# Antibody mutations against a DUF3515 family protein

The target is a DUF3515 family protein from an unclassified Rathayibacter.

Target sequence: MEAAPTASAVGCAEIVSRLPSDVVGLAERETDAQGTGAWGEPAQVLLRCGVPDPGPSAQCITERDVDWTIDDSDAAVVVATSDGRDPVVEVVLDAGLTGGREILAALAPAVSSVPATRRCS

Starting Fv, with heavy (H:) and light (L:) chains each numbered sequentially: VH: QVQLQQSGPELVRPGVSVKISCKGSGYNIADYSVHWVKQSHAKSLEWIGVFPAIFGTTNYNQKFKGRATMTVDKSSSTAYMELARLTSEDSAIYYCARLPSTLSGEGAKDYWGQGTSVTVSS VL: DIVLTQSPASLAVSLGQRATISCRASESLTKYGSTWMNWFQQKPGQPPKLLISAASNLQSGVPARFIGSGSGTDFSLNIHPVEEDDTAMYFCQQSAGSAITFGGGTKLEIK

Predicted complex (target, then binder):
């Protein structure tokens, strides 16, 4: 994996330290970049903390009080980006998984360590 | 052990539809997405689409959108792909496949059906 | 759609020598910190089989003589030493775009 531009932010350290060891039956894996997480064998969920804000999106979902903007335009992946929080968290999900909401719900406690300043409209 | 078994060969006339089945054993096929791939007689490979995607949607190759319909029956562990308005250009071998994630690049076994030959002739 | 151009279309290689297959993408396959390019082998009468994921990661049960390399838009598959069992079609495949696409294939024969 490659670290995001602001992966060294204090908020990223707090988020990463709280990442679950299991996400909907997918075991956490070691990563080789700061501010990252990965789950599954092979990995099916990738997290990067400190990505640039992708801007507004028409698709927004809320799981456990964390708002996510959704980009499902790619064949292999769906990208969920936290909205209204800084640092911004990007979650890349294998498009072939089922249970995307449950996965985001499992990650929400970690992401919530950084407070929201706005809500998904 | 994981296996994908497809329905048998189809010989059809132009303009009709064909529905190919892909039964998963050793797991329930509804637990993972299923890709459908066409291989023409020139041996080229074309991706038709994947179903289900992570939020329950379908992703189709635009070339097949509106003609291909992919479904899954959880109770029988069977995926289906229906291709409508067939022409001679649709004569090919059609595969169903479960592919590992490419997110990490970690090795995992892919699984393919044996292929279903579809011949469209007048 | 991202176009994958494979070369050569066919090659014949002596037993024990090196085979090199290239794949060029019309745009970068690097997204989200990963490379979205795979290599498949297809032996006669069989479905395709994944050999290498993420450009360079060898799949379980695939011999170490298969080596994938490259990044961005330029990739190669090297087979050394070539063995009789390597007679097959080889395809590169990308999933970085809105649709999955395959290269045109390379036929490898052992002479």
């Amino acid at each position: 994996m490659e670290a995001a531009p602001t992966a060294s932010a204090v908020g990223c350290a707090e988020i990463v330290s709280r990442l679950p060891s299991d996400v909907v039956g997918l075991a956490e894996r070691e990563t080789d970049a700061q501010g990252t997480g990965a789950w599954g064998e092979p990995a099916q969920v990738l997290l990067r903390c400190g990505v640039p804000d992708p801007g507004p999106s028409a698709q927004c979902i809320t799981e456990r009080d964390v708002d996510w903007t959704i980009d499902d335009s790619d064949a292999a992946v769906v990208v969920a980006t936290s909205d209204g929080r800084d640092p911004v968290v990007e979650v890349v999900l294998d498009a072939g998984l089922t249970g995307g909401r449950e996965i985001l719900a499992a990650l929400a406690p970690a992401v919530s360590s950084v407070p929201a300043t706005r809500r998904c409209s | 052990q994981v296996q994908l078994q497809q329905s048998g060969p189809e010989l059809v006339r132009p303009g009709v539809s064909v529905k190919i089945s892909c039964k998963g054993s050793g797991y329930n096929i509804a637990d993972y997405s299923v890709h459908w791939v066409k291989q023409s007689h020139a041996k080229s490979l074309e991706w038709i689409g994947v179903f289900p995607a992570i939020f329950g949607t379908t992703n189709y190759n635009q070339k097949f959108k509106g003609r291909a319909t992919m479904t899954v029956d959880k109770s029988s562990s069977t995926a289906y792909m229906e291709l409508a308005r067939l022409t001679s250009e649709d004569s090919a071998i059609y595969y169903c496949a479960r592919l590992p994630s490419t997110l990490s690049g970690e090795g995992a076994k892919d699984y393919w059906g044996q292929g279903t030959s579809v011949t469209v002739s007048s | 759609d991202i176009v994958l151009t494979q070369s050569p279309a066919s090659l014949a290689v002596s037993l024990g020598q090196r085979a090199t297959i290239s794949c060029r993408a019309s745009e970068s396959l690097t997204k989200y910190g990963s490379t979205w390019m795979n290599w498949f082998q297809q032996k006669p009468g069989q479905p395709p089989k994944l050999l290498i994921s993420a450009a360079s990661n060898l799949q379980s049960g695939v011999p170490a003589r298969f080596i994938g390399s490259g990044s961005g838009t330029d990739f190669s598959l090297n087979i050394h030493p070539v063995e009789e069992d390597d007679t097959a079609m080889y395809f590169c495949q990308q999933s970085a775009g809105s649709a999955i696409t395959f290269g045109g294939g390379t036929k490898l024969e052992i002479k």

All structures and binding outcomes here are computed predictions, not measurements.

## H:p.Ser33Gly

Relative to the template (the best design so far), is H:p.Ser33Gly predicted to bind more tightly or more loosely? Neither; it is about level, and the template stays. In CDR-H1, H:Ser33 packs against target Gly96 and shares a backbone hydrogen bond with it. Glycine loses the packing but keeps the bond, suggesting that the side chain matters little.

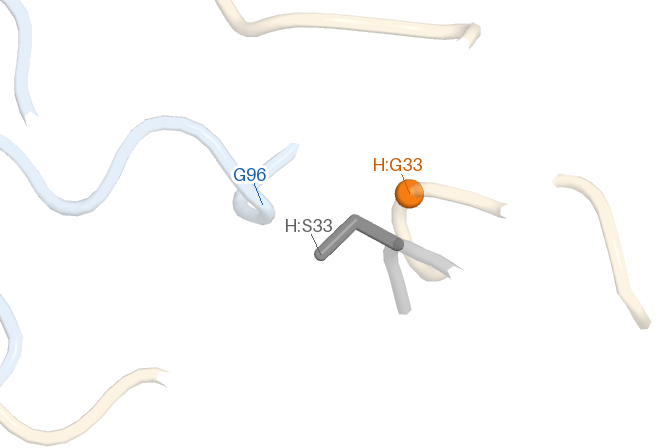
H:p.Ser33Gly beside target Gly96, with the old side chain gray, the new orange and target residues blue. Here and below, any dashes link polar atoms that lie close in one sampled model; the text goes by what most predictions agree on, which may be fewer bonds.

## H:p.Ala53Asp/H:p.Ser101Gly/L:p.Tyr32Phe/L:p.Ser95Thr

Do these mutations weaken predicted binding? Yes, greatly, and the mutant has no reliable pose. In the template, H:Ser101 in CDR-H3 and L:Tyr32 in CDR-L1 hydrogen-bond to target Asp94 and Asp74, respectively. Both hydroxyls disappear, which may hurt, although the changes at the lightly contacting H:Ala53 and L:Ser95 could also contribute.

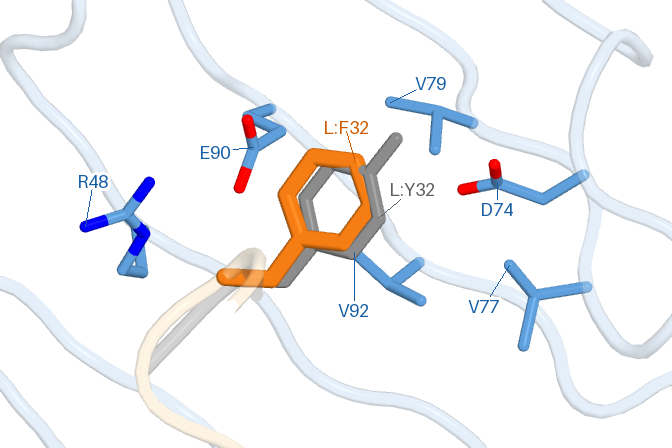
L:p.Tyr32Phe with target Asp74, Val77, Val79 and Val92.

## H:p.Leu103Asp/L:p.Lys31Arg/L:p.Tyr32Ile/L:p.Ala99Leu

Is there any predicted binding penalty from this combination? Yes, a large one, with no dependable pose. H:Leu103 in CDR-H3 packs against target Ala43, Gln44, Leu46 and Asp94, where aspartate could face both burial and charge repulsion. The mutant also alters L:Lys31, which salt-bridges target Asp74, and removes the L:Tyr32 ring from target Val77, Val79 and Val92. No single cause is isolated.

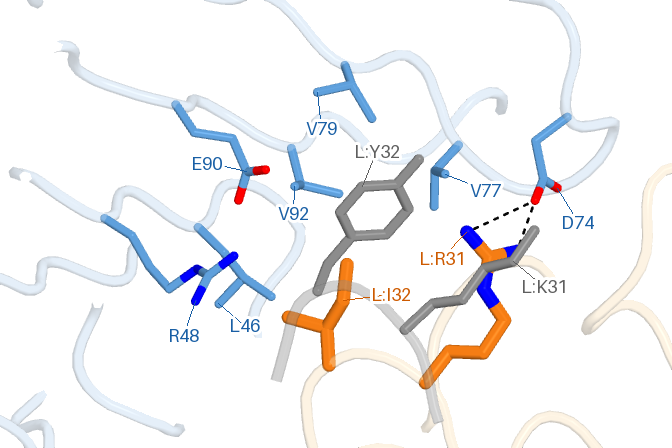
L:p.Tyr32Ile/L:p.Lys31Arg with target Asp74, Val77, Val79 and Val92.

## H:p.Ser33Thr/H:p.Ala53Gly/H:p.Ser101Arg/L:p.Gly97Lys

Going by predicted binding, would I regret ordering this mutant? Probably; it does worse, and its placement is uncertain. Long, charged side chains replace H:Ser101, which bonds to target Asp94, and L:Gly97 in CDR-L3, whose backbone bonds to target Ala75. Crowding is plausible, but the other two mutations cannot be excluded.

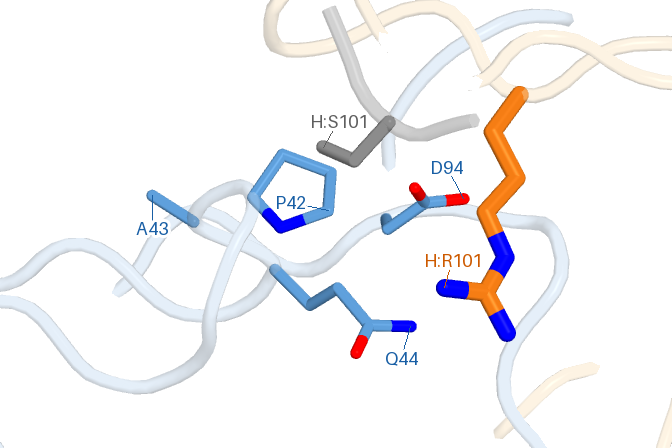
H:p.Ser101Arg with target Pro42, Ala43, Gln44 and Asp94.

## H:p.Asp31Gln/L:p.Ser98Asp

How does this pair compare with the template in predicted affinity? It falls short, without a trustworthy pose. H:Asp31 in CDR-H1 only brushes target Thr98, and L:Ser98 in CDR-L3 skims target Ser73, Asp74 and Ala75. Such faint contacts explain little, though the new aspartate might repel target Asp74.

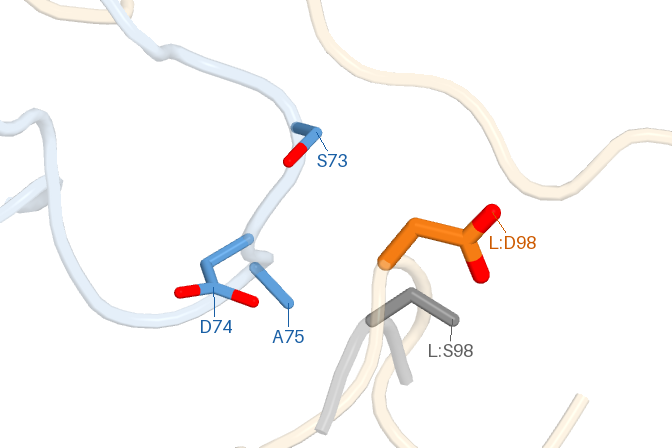
L:p.Ser98Asp with target Ser73, Asp74 and Ala75.

## H:p.Ser33Asn/H:p.Ile54Leu/H:p.Phe55Asp/L:p.Ser95Val

Is this mutant modelled as tighter or looser than the template? Far looser, with no settled pose. In CDR-H2, H:Ile54 and H:Phe55 cover a hydrophobic patch including target Val78 and Leu93, and the ring also reaches target Ile61, Ile70 and Leu104. Putting a carboxylate there is the likeliest problem, although it is not tested alone.

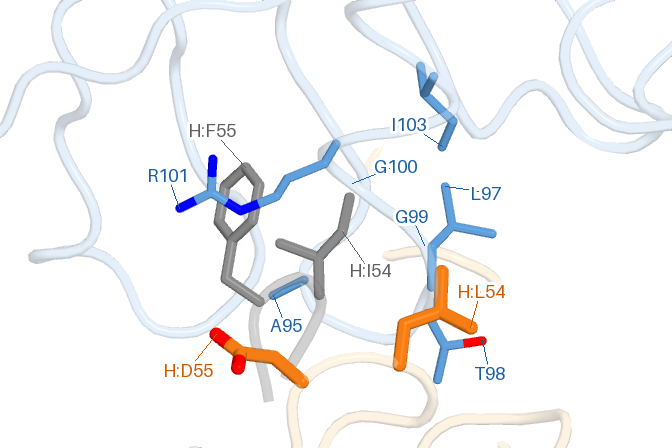
H:p.Ile54Leu/H:p.Phe55Asp laid onto the earlier design's pose, with target Ala95, Leu97, Gly100 and Arg101.

## L:p.Ala99Leu

Does L:p.Ala99Leu make the predicted binding weaker? No, it is roughly equivalent, and the starting design remains the template. Both side chains merely graze target Ala75 from CDR-L3. This suggests that the earlier loss in the mutant containing L:Leu99 comes mainly from its other mutations.

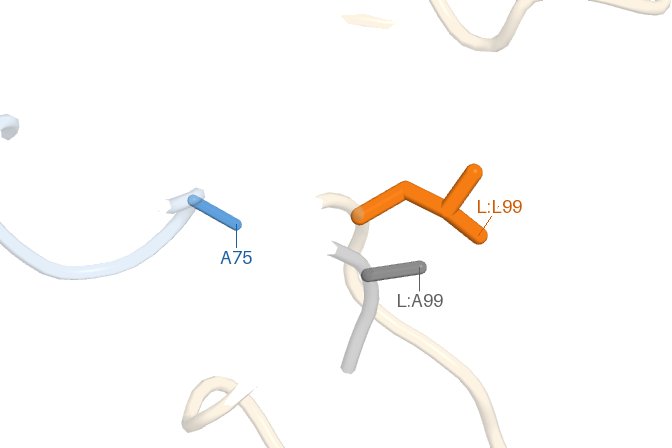
L:p.Ala99Leu beside target Ala75.

## H:p.Tyr32His/H:p.Ser33Ala/H:p.Ala53Ser/H:p.Glu106Lys

Does this set carry a predicted binding penalty? None; it brings a gain and becomes the template. H:Ala33 keeps the contacts with target Gly96, H:His32 brushes target Gln44 and Thr98 as well as Gly96, and H:Ser53 lightly meets target Leu97. Elsewhere, H:Ile54 gains a backbone bond to target Gly99, and L:Lys31 packs against target Asp74.

Meanwhile, H:Lys106 in CDR-H3 gives up the glutamate's salt bridge to target Arg29, so that bridge appears dispensable. No individual mutation can claim the gain.

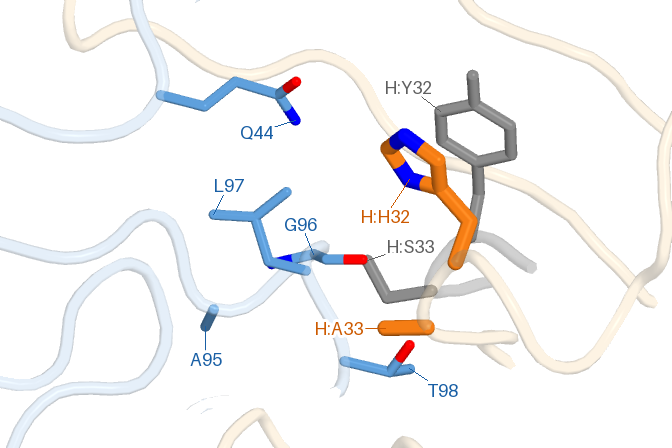
H:p.Ser33Ala/H:p.Tyr32His with target Gln44, Gly96 and Thr98.

## H:p.Leu103Arg

Is H:p.Leu103Arg an order I would regret, on predicted binding? Very likely; it is much worse and has no credible pose. The leucine lies against target Gln44, Leu46, Val92 and Asp94. Arginine might pair with that aspartate, but this site seems to prefer compact hydrocarbon to either charge.

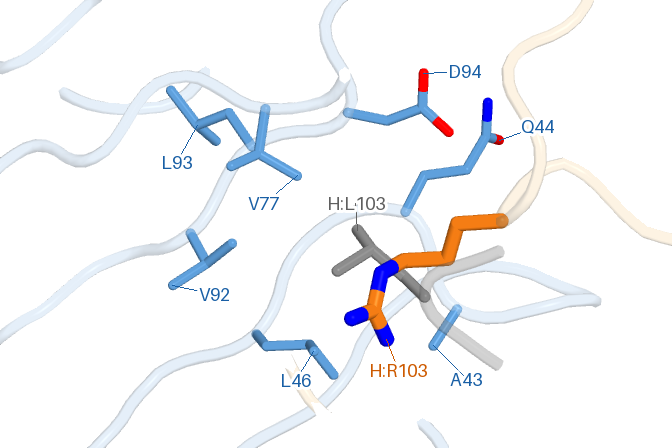
H:p.Leu103Arg with target Gln44, Leu46, Val92 and Asp94.

## H:p.Ala33Ser/L:p.Tyr32Val/L:p.Ser95Pro/L:p.Ser98Pro

Where does this mutant's predicted affinity stand against the template's? Far below it, with the pose unresolved. H:Ser33 is already accommodated in the starting design, so the light chain is the stronger suspect. Valine removes the L:Tyr32 ring from target Val77, Val79 and Val92, while two prolines could distort CDR-L3 near target Ala75.

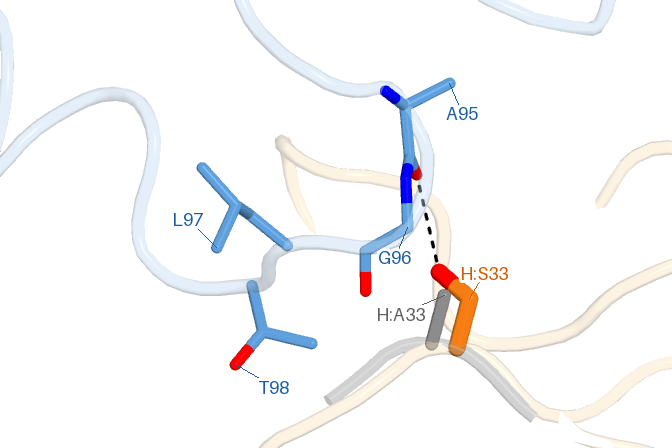
H:p.Ala33Ser with target Ala95, Gly96, Leu97 and Thr98.

## H:p.Ile54Val

Is H:p.Ile54Val expected to bind more tightly or more loosely? More tightly, and it becomes the template. Valine keeps the packing on target Val78, Leu93 and Leu97, and trades packing on Gly100 for Ala95. Its backbone still bonds to target Gly100, though no longer to Gly99. H:Leu103 gains contact with target Ala43, while L:Lys31 loses its packing on target Asp74. The shorter branched side chain may simply fit the patch better.

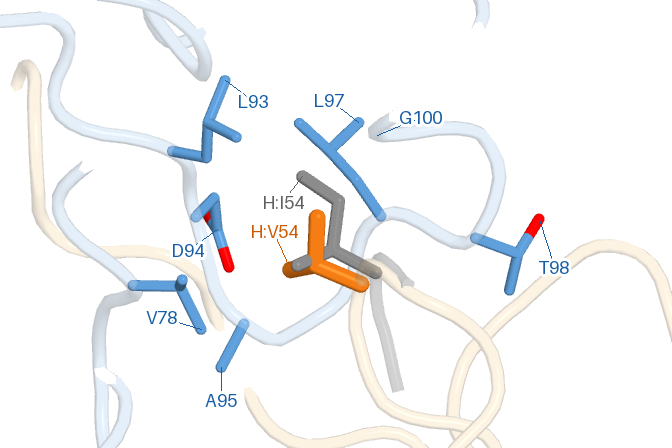
H:p.Ile54Val with target Val78, Leu93, Ala95, Leu97 and Gly100.

## H:p.Leu103His

Would H:p.Leu103His weaken binding in the prediction? Yes, it is weaker. Leucine packs against target Ala43, Gln44, Leu46 and Asp94, whereas histidine retains only Leu46. A flat, polar ring apparently fills this site poorly, consistent with the losses seen with arginine and in the aspartate-containing mutant.

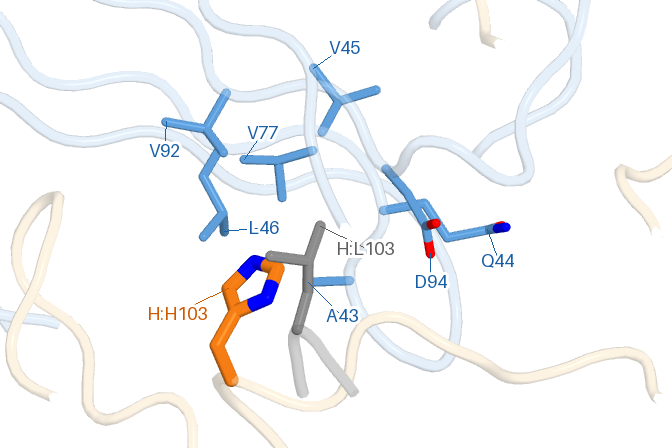
H:p.Leu103His with target Ala43, Gln44, Leu46 and Asp94.

## H:p.Ser101Pro/L:p.Ser98Pro

Is there a predicted binding cost to these prolines? Yes, there is a penalty. H:Pro101 packs on target Pro42 but lacks serine's hydrogen bond to target Asp94. L:Pro98 gains a backbone bond to target Ala75, and H:Leu103 exchanges target Ala43 for Val92. The lost hydroxyl may outweigh the new contacts, but the two mutations are not separated.

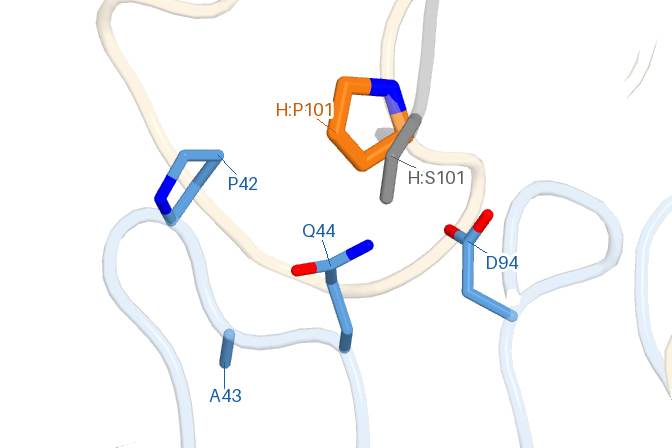
H:p.Ser101Pro with target Pro42, Ala43, Gln44 and Asp94.

## H:p.Pro52Lys/H:p.Thr57Ser

Would the binding prediction make me regret ordering this pair? No, it improves greatly and becomes the template. In CDR-H2, H:Pro52 only skims target Ala95 and Thr98. H:Lys52 instead hydrogen-bonds to the backbone of target Asp72 and Asp74 and packs against Val78 and Ala95, as suits a long hydrocarbon stem with an amine tip. H:Ser57 brushes target Asp72, where threonine has no steady contact.

H:Ser53 also gains hydrogen bonds to target Ala95, and H:Val50 packs on target Ala75. In exchange, H:Ala33 leaves target Gly96 and H:Phe55 leaves target Ile70. The contacts point toward the lysine, but neither mutation is tested alone.

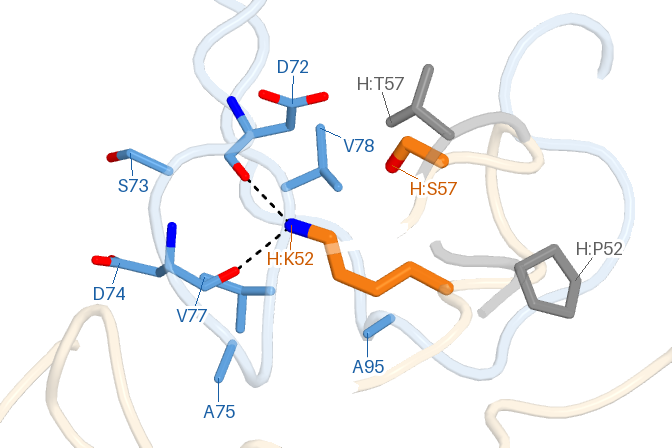
H:p.Pro52Lys/H:p.Thr57Ser, with the old binder laid onto the new pose beside target Asp72, Asp74, Val78 and Ala95.

## H:p.Ser53Gly

How does H:p.Ser53Gly compare with the template in computed affinity? It falls short. Serine's side chain hydrogen-bonds to the backbone of target Ala95, Gly96 and Leu97. Glycine keeps only the main-chain bond to target Ala95, and H:Phe55 loses contact with target Leu104. The hydroxyl probably helps seat CDR-H2 in this pose.

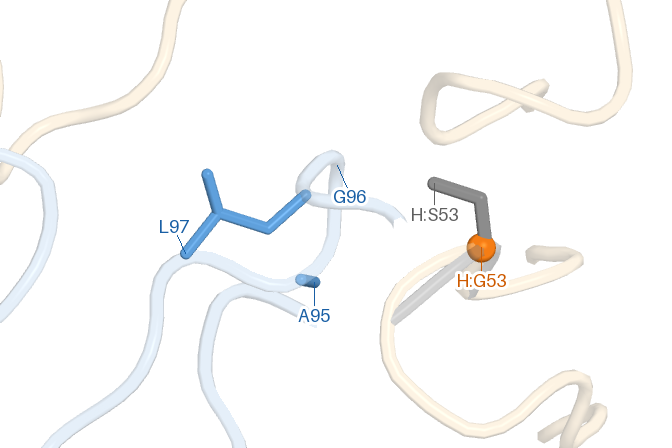
H:p.Ser53Gly with target Ala95, Gly96 and Leu97.

## The resulting design and the target's preferences

The best design carries H:p.Tyr32His/H:p.Ser33Ala/H:p.Pro52Lys/H:p.Ala53Ser/H:p.Ile54Val/H:p.Thr57Ser/H:p.Glu106Lys, with the light chain unchanged. It has a confidently modelled interface and is predicted to bind far better than the starting design.

Its sequence is: VH: QVQLQQSGPELVRPGVSVKISCKGSGYNIADHAVHWVKQSHAKSLEWIGVFKSVFGSTNYNQKFKGRATMTVDKSSSTAYMELARLTSEDSAIYYCARLPSTLSGKGAKDYWGQGTSVTVSS VL: DIVLTQSPASLAVSLGQRATISCRASESLTKYGSTWMNWFQQKPGQPPKLLISAASNLQSGVPARFIGSGSGTDFSLNIHPVEEDDTAMYFCQQSAGSAITFGGGTKLEIK

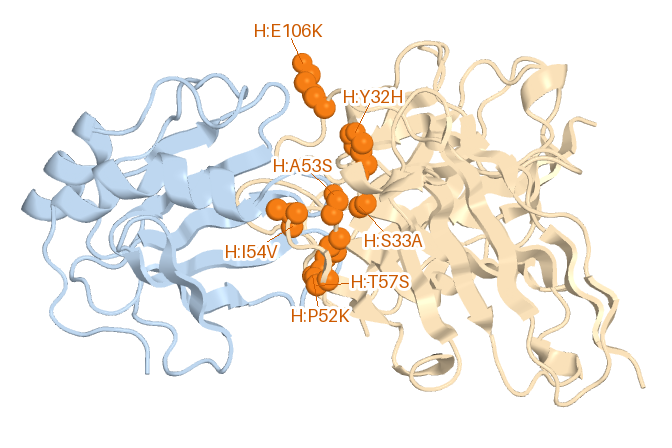
The final complex, with the target pale blue, the binder pale orange and side chains that differ from the start as orange spheres.

The predictions favor hydrophobic side chains on the target's exposed strands. Small, branched H:Val54 and aromatic H:Phe55 cover target Val78 and Leu93, while H:Leu103 lies against target Leu46 and Val92. The rings of L:Tyr32 and L:Trp36 flank target Val77.

Along the target's loops, the predictions favor well-placed hydrogen-bond donors. H:Lys52 reaches the backbone of target Asp72 and Asp74, H:Ser53 engages target Ala95 through Leu97, and H:Ser101 bonds to target Asp94. L:Lys31 supplies a positive charge for target Asp74, and L:Gly97 meets target Ala75 backbone to backbone.

The clearest things to avoid are arginine or histidine in place of H:Leu103 and glycine in place of H:Ser53. On evidence from combined mutations only, the predictions also favor keeping charge out of the H:Phe55 site, preserving L:Tyr32 and retaining the hydroxyl of H:Ser101.